Editing a minibinder against an Actinomycetes PPE domain-containing protein

The binder covers a long, largely hydrophobic face of a PPE domain-containing protein from Actinomycetes, formed by helices and a connecting loop. The binder is a 65-residue miniprotein that lays two helices along this surface.

Target sequence: MYSDPPAPKPLQPGEMPPVSASPDPFSPDGQATSWRFNPEYQKLVDLWQQAQPLLEGLTGSLDKAYQMARSRDVWDAPVAERYVQDMGEWRTRLGMYRQAVLTAISDQAADTPRWVPVSSSAPHAYS

Starting binder: DILKKIMRLFRRFKDDFKDFKDEFLEEFRKENGGDDKKFKKMKEVFEEAEDDLEKAIKLLEILER

Folding the sequences together gives this model.
Amino acid sequence: MYSDPPAPKPLQPGEMPPVSASPDPFSPDGQATSWRFNPEYQKLVDLWQQAQPLLEGLTGSLDKAYQMARSRDVWDAPVAERYVQDMGEWRTRLGMYRQAVLTAISDQAADTPRWVPVSSSAPHAYS
Amino acid sequence: DILKKIMRLFRRFKDDFKDFKDEFLEEFRKENGGDDKKFKKMKEVFEEAEDDLEKAIKLLEILER
Repeated sequence: MYSDPPAPKPLQPGEMPPVSASPDPFSPDGQATSWRFNPEYQKLVDLWQQAQPLLEGLTGSLDKAYQMARSRDVWDAPVAERYVQDMGEWRTRLGMYRQAVLTAISDQAADTPRWVPVSSSAPHAYS
Repeated sequence: DILKKIMRLFRRFKDDFKDFKDEFLEEFRKENGGDDKKFKKMKEVFEEAEDDLEKAIKLLEILER
């Protein structure tokens, strides 16, 4: 199993906005601009923290079912071989989906700013 | 969107897994002659996997918005 993609980084105790958080040189009114941790980024942090244990639990549950289905002490019949093979394919597919879910969260986090201005006067949001 | 594609795959995975589980447990029960500890344990493990899969789908729905 390959290592997971990078997780979104949670807000740390005492963490400050980025280095450009001195009175914003790109905002003439930097003193009126304040920053907050981006709630959209926080959502990704929360989703990662929830997703990883659920996917691990699901992987474990499917693995248990697979190992029980393989056991000749549990099921020793010719028909079992087909179902064991199918279960193996489902285990593989789940692993691919797990990787895709974690990657999707990681990639979205990489495209999401961790900090946003609180006093935003954005005239319109298109999405 | 990649999240929408992943969600569709998981929903199909969930539906197909439910069908597989029902068929598997039916055959298992026929081969093992009824309510024994092995059948109950197997059923329990499969149902736990289904529940975890449903939880994963709900999590993806939050992510998709």

All structures and outcomes here are computed predictions, untested by experiment. Each mutant is made from, and compared with, the best design so far, called the parent sequence.

L9I with E23D leaves predicted binding about the same. The binder's Ile9 meets the target's Tyr97 as leucine did, and Asp23 hydrogen bonds to the target's Tyr83, which glutamate rested against. Neither edit is kept.

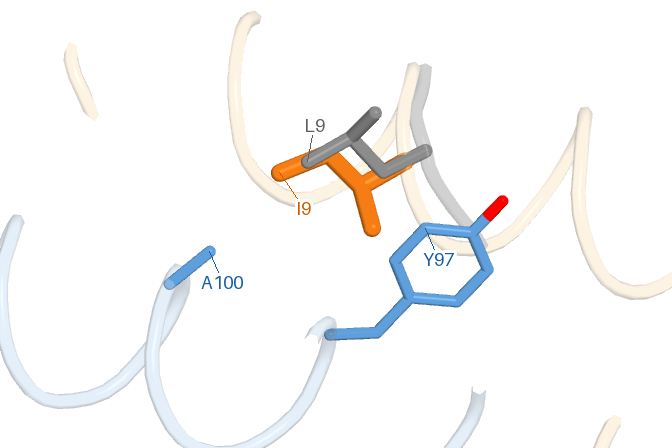
L9I near the target's Tyr97 and Ala100, with the old binder overlaid on the new pose, the old side chain gray, the new one orange and target residues blue. These views use one predicted model apiece and draw its polar contacts as dashes; the description keeps to bonds found in a majority of the models.

The A56M mutant is predicted to bind more tightly. Alanine, on the binder's second helix, had no lasting contact, whereas methionine reaches the target's Ala51, Leu54, Leu55 and Val101. Its long, flexible side chain probably fills vacant hydrophobic space. This becomes the parent sequence.

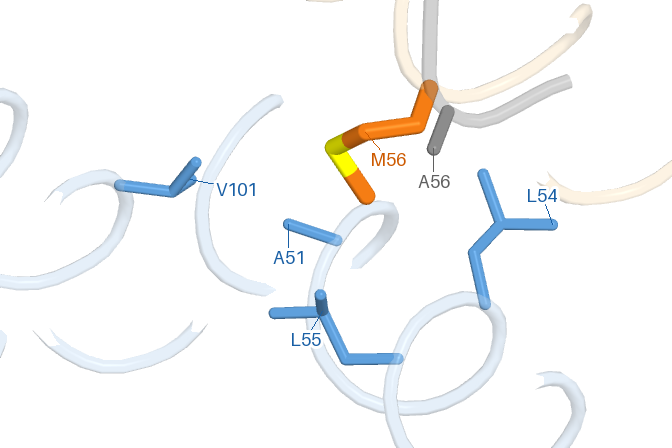
A56M with the target's Ala51, Leu54, Leu55 and Val101.

K55E makes little computed difference. Lysine and glutamate both lie against the target's Leu54, suggesting that their carbon stems matter more here than their charge. The binder keeps Lys55.

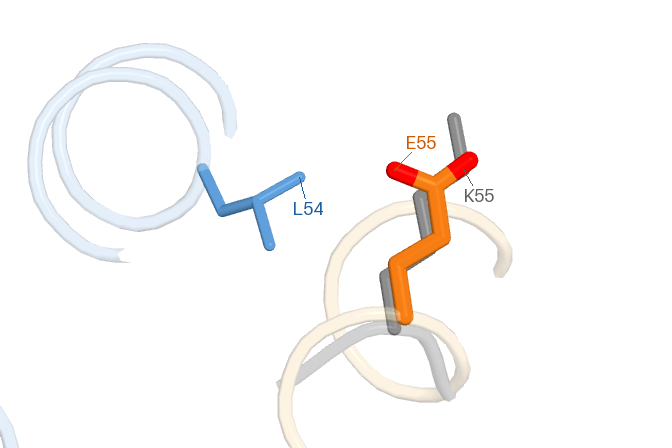
K55E beside the target's Leu54.

Together, E23R and E31R are computed to be neutral. The binder's Arg23 gives up glutamate's salt bridge to the target's Arg82 and hydrogen bond to Tyr83, while position 31 moves from the target's Ala77 to Trp75. Those polar bonds seem dispensable or compensated, and the parent sequence stands.

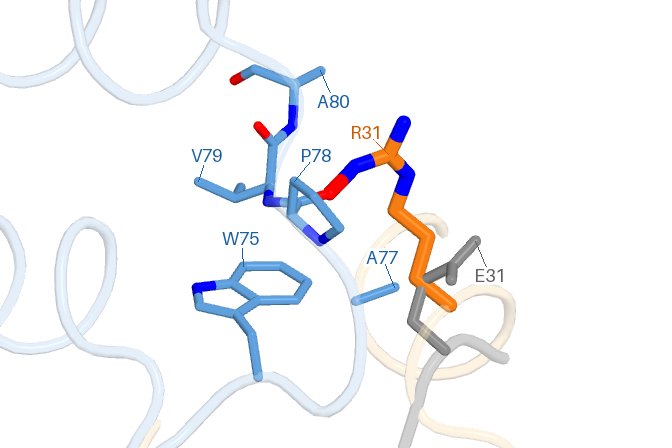
E31R near the target's Trp75 and Ala77.

E48L has no clear effect on predicted binding and is dropped. Glutamate only grazed the target's Ser61 and Lys64, and leucine just brushes Ser61. A hydrophobic side chain presumably gains little where it finds so little to cover.

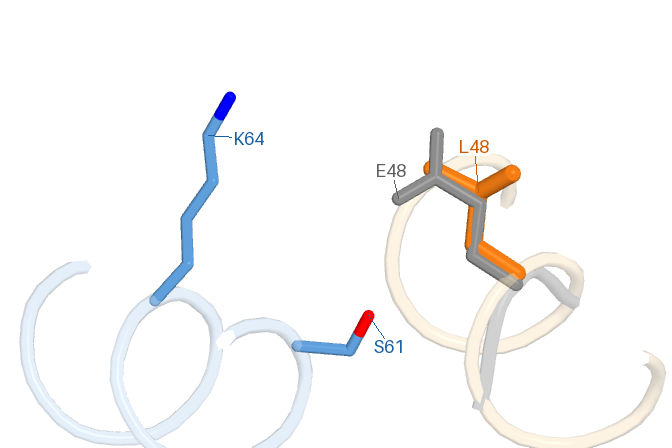
E48L near the target's Ser61 and Lys64.

With F17I, predicted binding holds steady. Isoleucine keeps the target's Trp90 but loses Leu62, while the binder's Asp16 gains a salt bridge to the target's Arg93, possibly offsetting the loss. Phe17 stays.

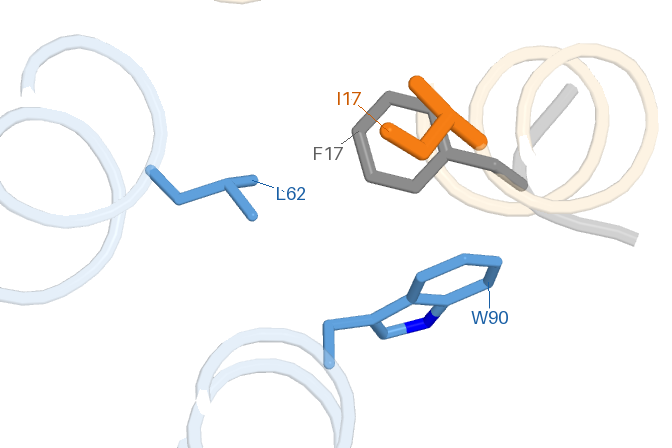
F17I with the target's Leu62 and Trp90.

L9V with E31D is also computed to be neutral. The smaller valine still reaches the target's Tyr97, and the binder's Asp31 trades contact with the target's Ala77 for contact and a hydrogen bond with Trp75. Neither is carried forward.

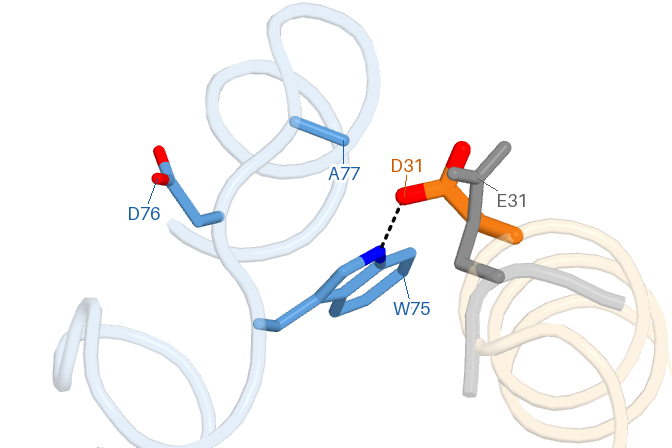
E31D beside the target's Trp75, Asp76 and Ala77.

F28Y scarcely changes predicted binding. Both rings sit against Val74 and Trp75 in the target's loop, and the added hydroxyl brings no apparent benefit. The binder retains Phe28.

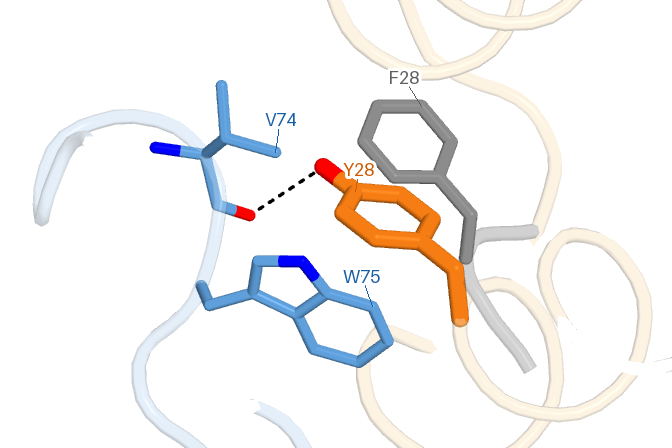
F28Y against the target's Val74 and Trp75.

F13A is computed to be favorable. Phenylalanine, on the binder's first helix, touched the target's Trp90, Leu94 and Tyr97; alanine loses Leu94, and the binder's Asp16 forms a salt bridge with the target's Arg93. Removing a bulky ring may relieve crowding and let the helix settle, although the contacts do not establish this. Ala13 joins the parent sequence.

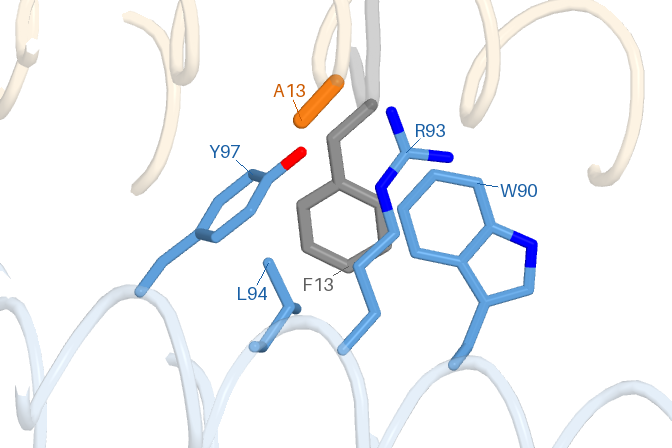
F13A among the target's Trp90, Arg93, Leu94 and Tyr97.

The mutant carrying D16I and F24Y is predicted to bind much more weakly. The binder's Ile16 still touches the target's Trp90 but cannot form the salt bridge to Arg93. Its Tyr24 keeps the target's Trp75, Tyr83 and Met87 but loses Ala69. The lost charge pair, a hydroxyl in a hydrophobic site, or both could be responsible, and both edits are discarded.

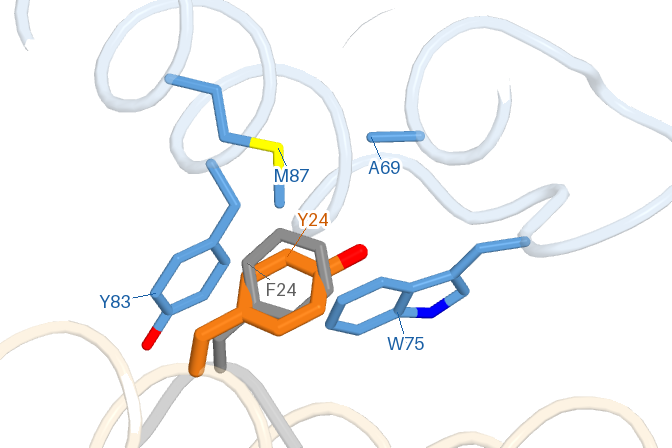
F24Y with the target's Ala69, Trp75, Tyr83 and Met87.

D16Q leaves predicted binding essentially unchanged and is not kept. Glutamine stays against the target's Trp90 and replaces the Arg93 salt bridge with a hydrogen bond. A polar partner for that arginine appears sufficient, even without a charge.

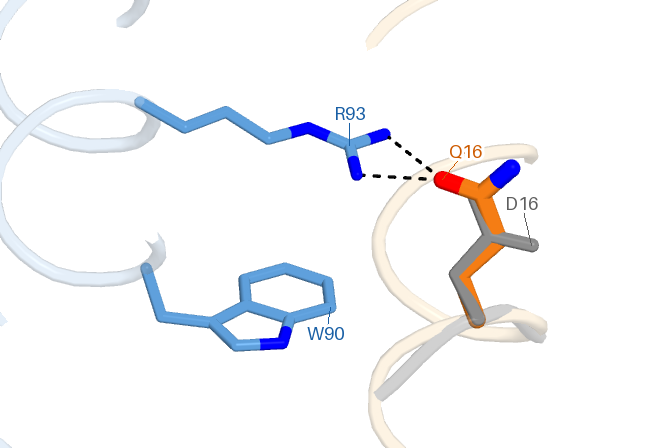
D16Q beside the target's Trp90 and Arg93.

D16E and D35K together are computed to be favorable. The binder's Glu16 preserves both the contact with the target's Trp90 and the Arg93 salt bridge, while position 35, in the binder's loop, makes no lasting contact before or after. Glutamate's longer reach or the loop's changed charge might help, but their effects cannot be separated. Both enter the parent sequence.

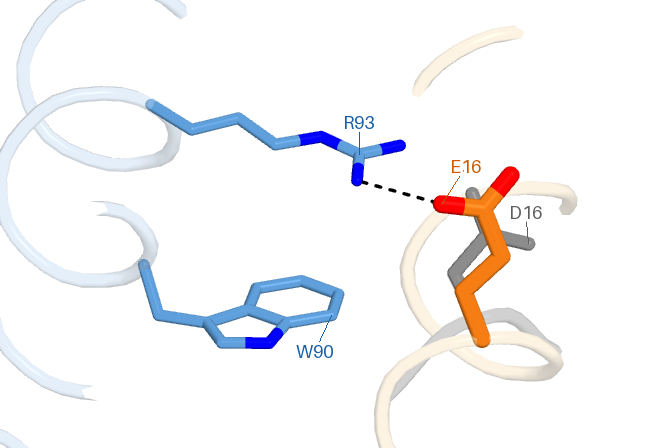
D16E beside the target's Trp90 and Arg93.

F28Y, made in this parent sequence, is predicted to bind far more weakly. Tyrosine keeps the target's Val74 and Trp75 and adds a hydrogen bond to the Val74 backbone, while the binder's Glu27 loses the target's Val79. These small shifts do not explain so large a drop. The same edit was neutral earlier, so its effect seems to depend on the surrounding sequence. Phe28 remains.

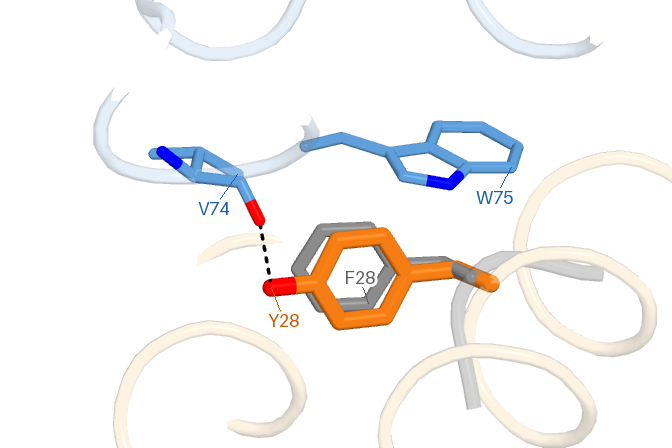
F28Y with the target's Val74 and Trp75.

Combining L3F with K41L gives a mutant predicted to bind more tightly. The binder's Leu3 touched the target's Ala104, whereas Phe3 lies against Lys43, Leu44 and Leu47 on another target helix. The binder's Leu41 meets the target's Met68 as lysine did, but offers it an uncharged, hydrophobic partner. Either change could contribute, and both are kept.

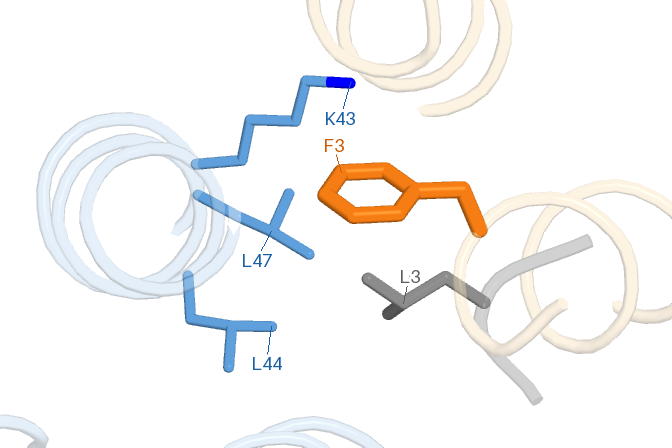
L3F near the target's Lys43, Leu44 and Leu47, with the old binder overlaid on the new pose.

F3D with A49Q is computed to be unfavorable. The binder's Asp3 loses the ring's hold on the target's Lys43, Leu44 and Leu47. Its Gln49 touches the target's Leu58 and Leu62 and hydrogen bonds to their backbone, where alanine only skimmed the surface. Losing the hydrophobic ring is a plausible cause, though glutamine may also fit poorly. The parent sequence is unchanged.

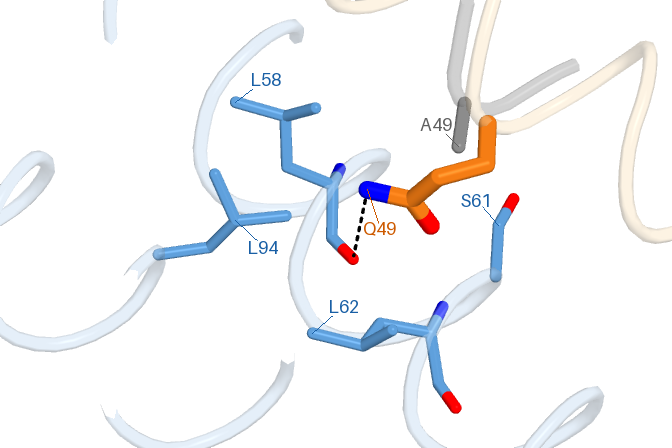
A49Q near the target's Leu58, Ser61, Leu62 and Leu94.

For E27Q with A49E, predicted binding stays level. The binder's Gln27 adds the target's Val79 to existing contacts with Trp75 and Tyr83, and its Glu49 rests on the target's Leu58. Tolerance of a long polar residue at 49 hints that F3D caused the preceding decline. Neither edit is retained.

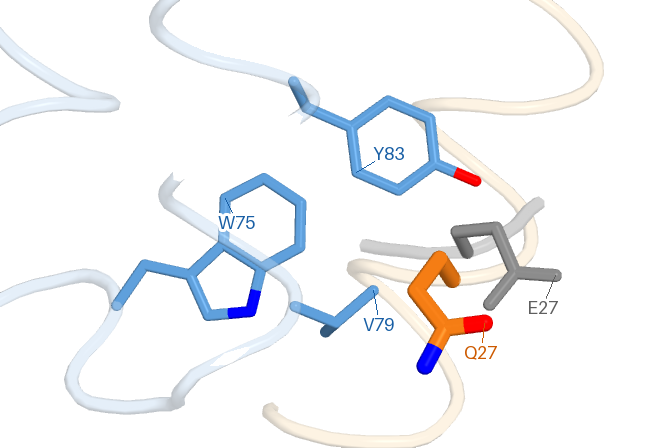
E27Q with the target's Trp75, Val79 and Tyr83.

F17L is computed to be strongly unfavorable. Leucine keeps the target's Trp90 but no longer reaches Leu62. Isoleucine lost the same contact without penalty, so that alone is no explanation. The binder still had Phe13 then, and the ring at 17 may matter more once its neighbor is alanine; the different branching of the two side chains could also count. Phe17 is retained.

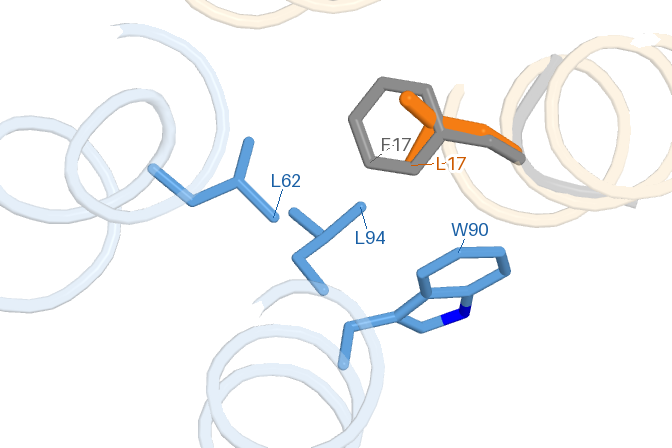
F17L among the target's Leu62, Trp90 and Leu94.

E23D paired with D52K is predicted to bind more tightly. The binder's Asp23 loses glutamate's hydrogen bond to the target's Tyr83 and only grazes that ring, while its Lys52 covers the target's Gly57 as well as Leu58. Lysine's long carbon stem may suit this flat patch. E23D was in a neutral pair earlier, which points toward D52K without isolating it. Both join the parent sequence.

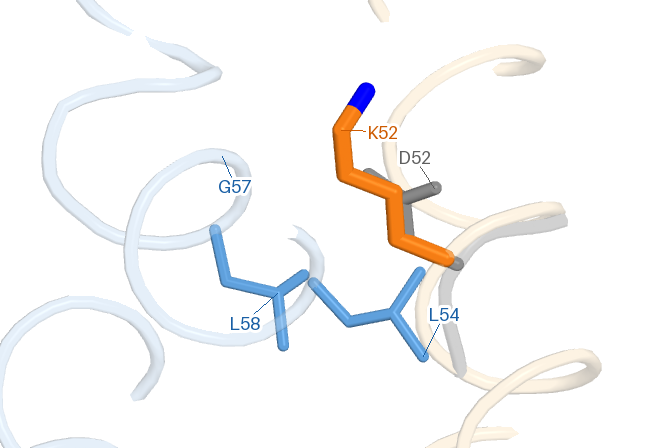
D52K with the target's Leu54, Gly57 and Leu58.

I6H with F46L produces no clear change in predicted binding. The binder's His6 adds the target's Ala100 and Ala104 to Val101, and its Leu46 adds the target's Ala65 to Met87. Meanwhile, the binder's Ile2 loses the target's Ala104 and its Phe3 loses Lys43, so gains and losses may cancel. Neither edit is kept.

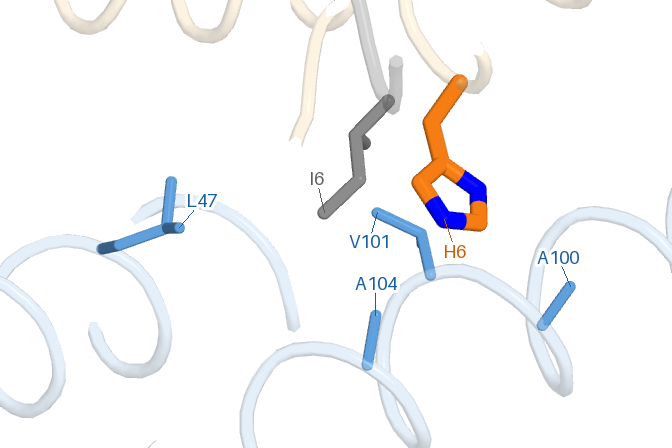
I6H near the target's Leu47, Ala100, Val101 and Ala104.

The best design overall carries L3F, F13A, D16E, E23D, D35K, K41L, D52K and A56M. It is predicted to bind far more tightly than the starting binder, and its interface is modelled with confidence.

Final binder: DIFKKIMRLFRRAKDEFKDFKDDFLEEFRKENGGKDKKFKLMKEVFEEAEDKLEKMIKLLEILER

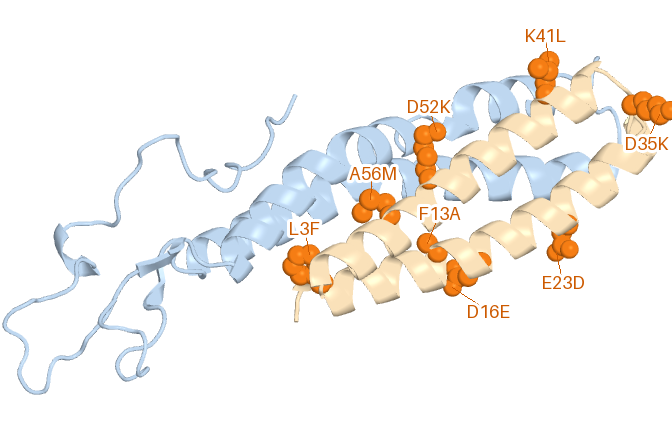
The final complex, with the target pale blue, the binder pale orange and side chains that differ from the start as orange spheres.

The predictions favor hydrophobic coverage by both binder helices. On the first, they favor phenylalanine at 17 against the target's Leu62 and Trp90, at 24 against Trp75, Tyr83 and Met87, and at 28 against Val74 and Trp75. The binder's Phe10 and Phe20 also line the interface but were never varied. Binder position 13 does better small, and 16 suits a polar partner for the target's Arg93, with glutamate in the best design.

On the second helix, the clearest preference is for methionine at 56, reaching the target's Ala51, Leu54 and Leu55. The binder's Leu41 against the target's Met68, its Lys52 over Gly57 and Leu58, and, back on the first helix, its Phe3 against Leu44 and Leu47 are each favored as part of a pair.

In the later designs, the predictions argue against leucine at binder position 17, tyrosine at 28, D16I with F24Y, and probably aspartate at 3. Extra contacts or hydrogen bonds alone are a poor guide on this surface, and an edit tolerated in one parent sequence needs checking again in the next.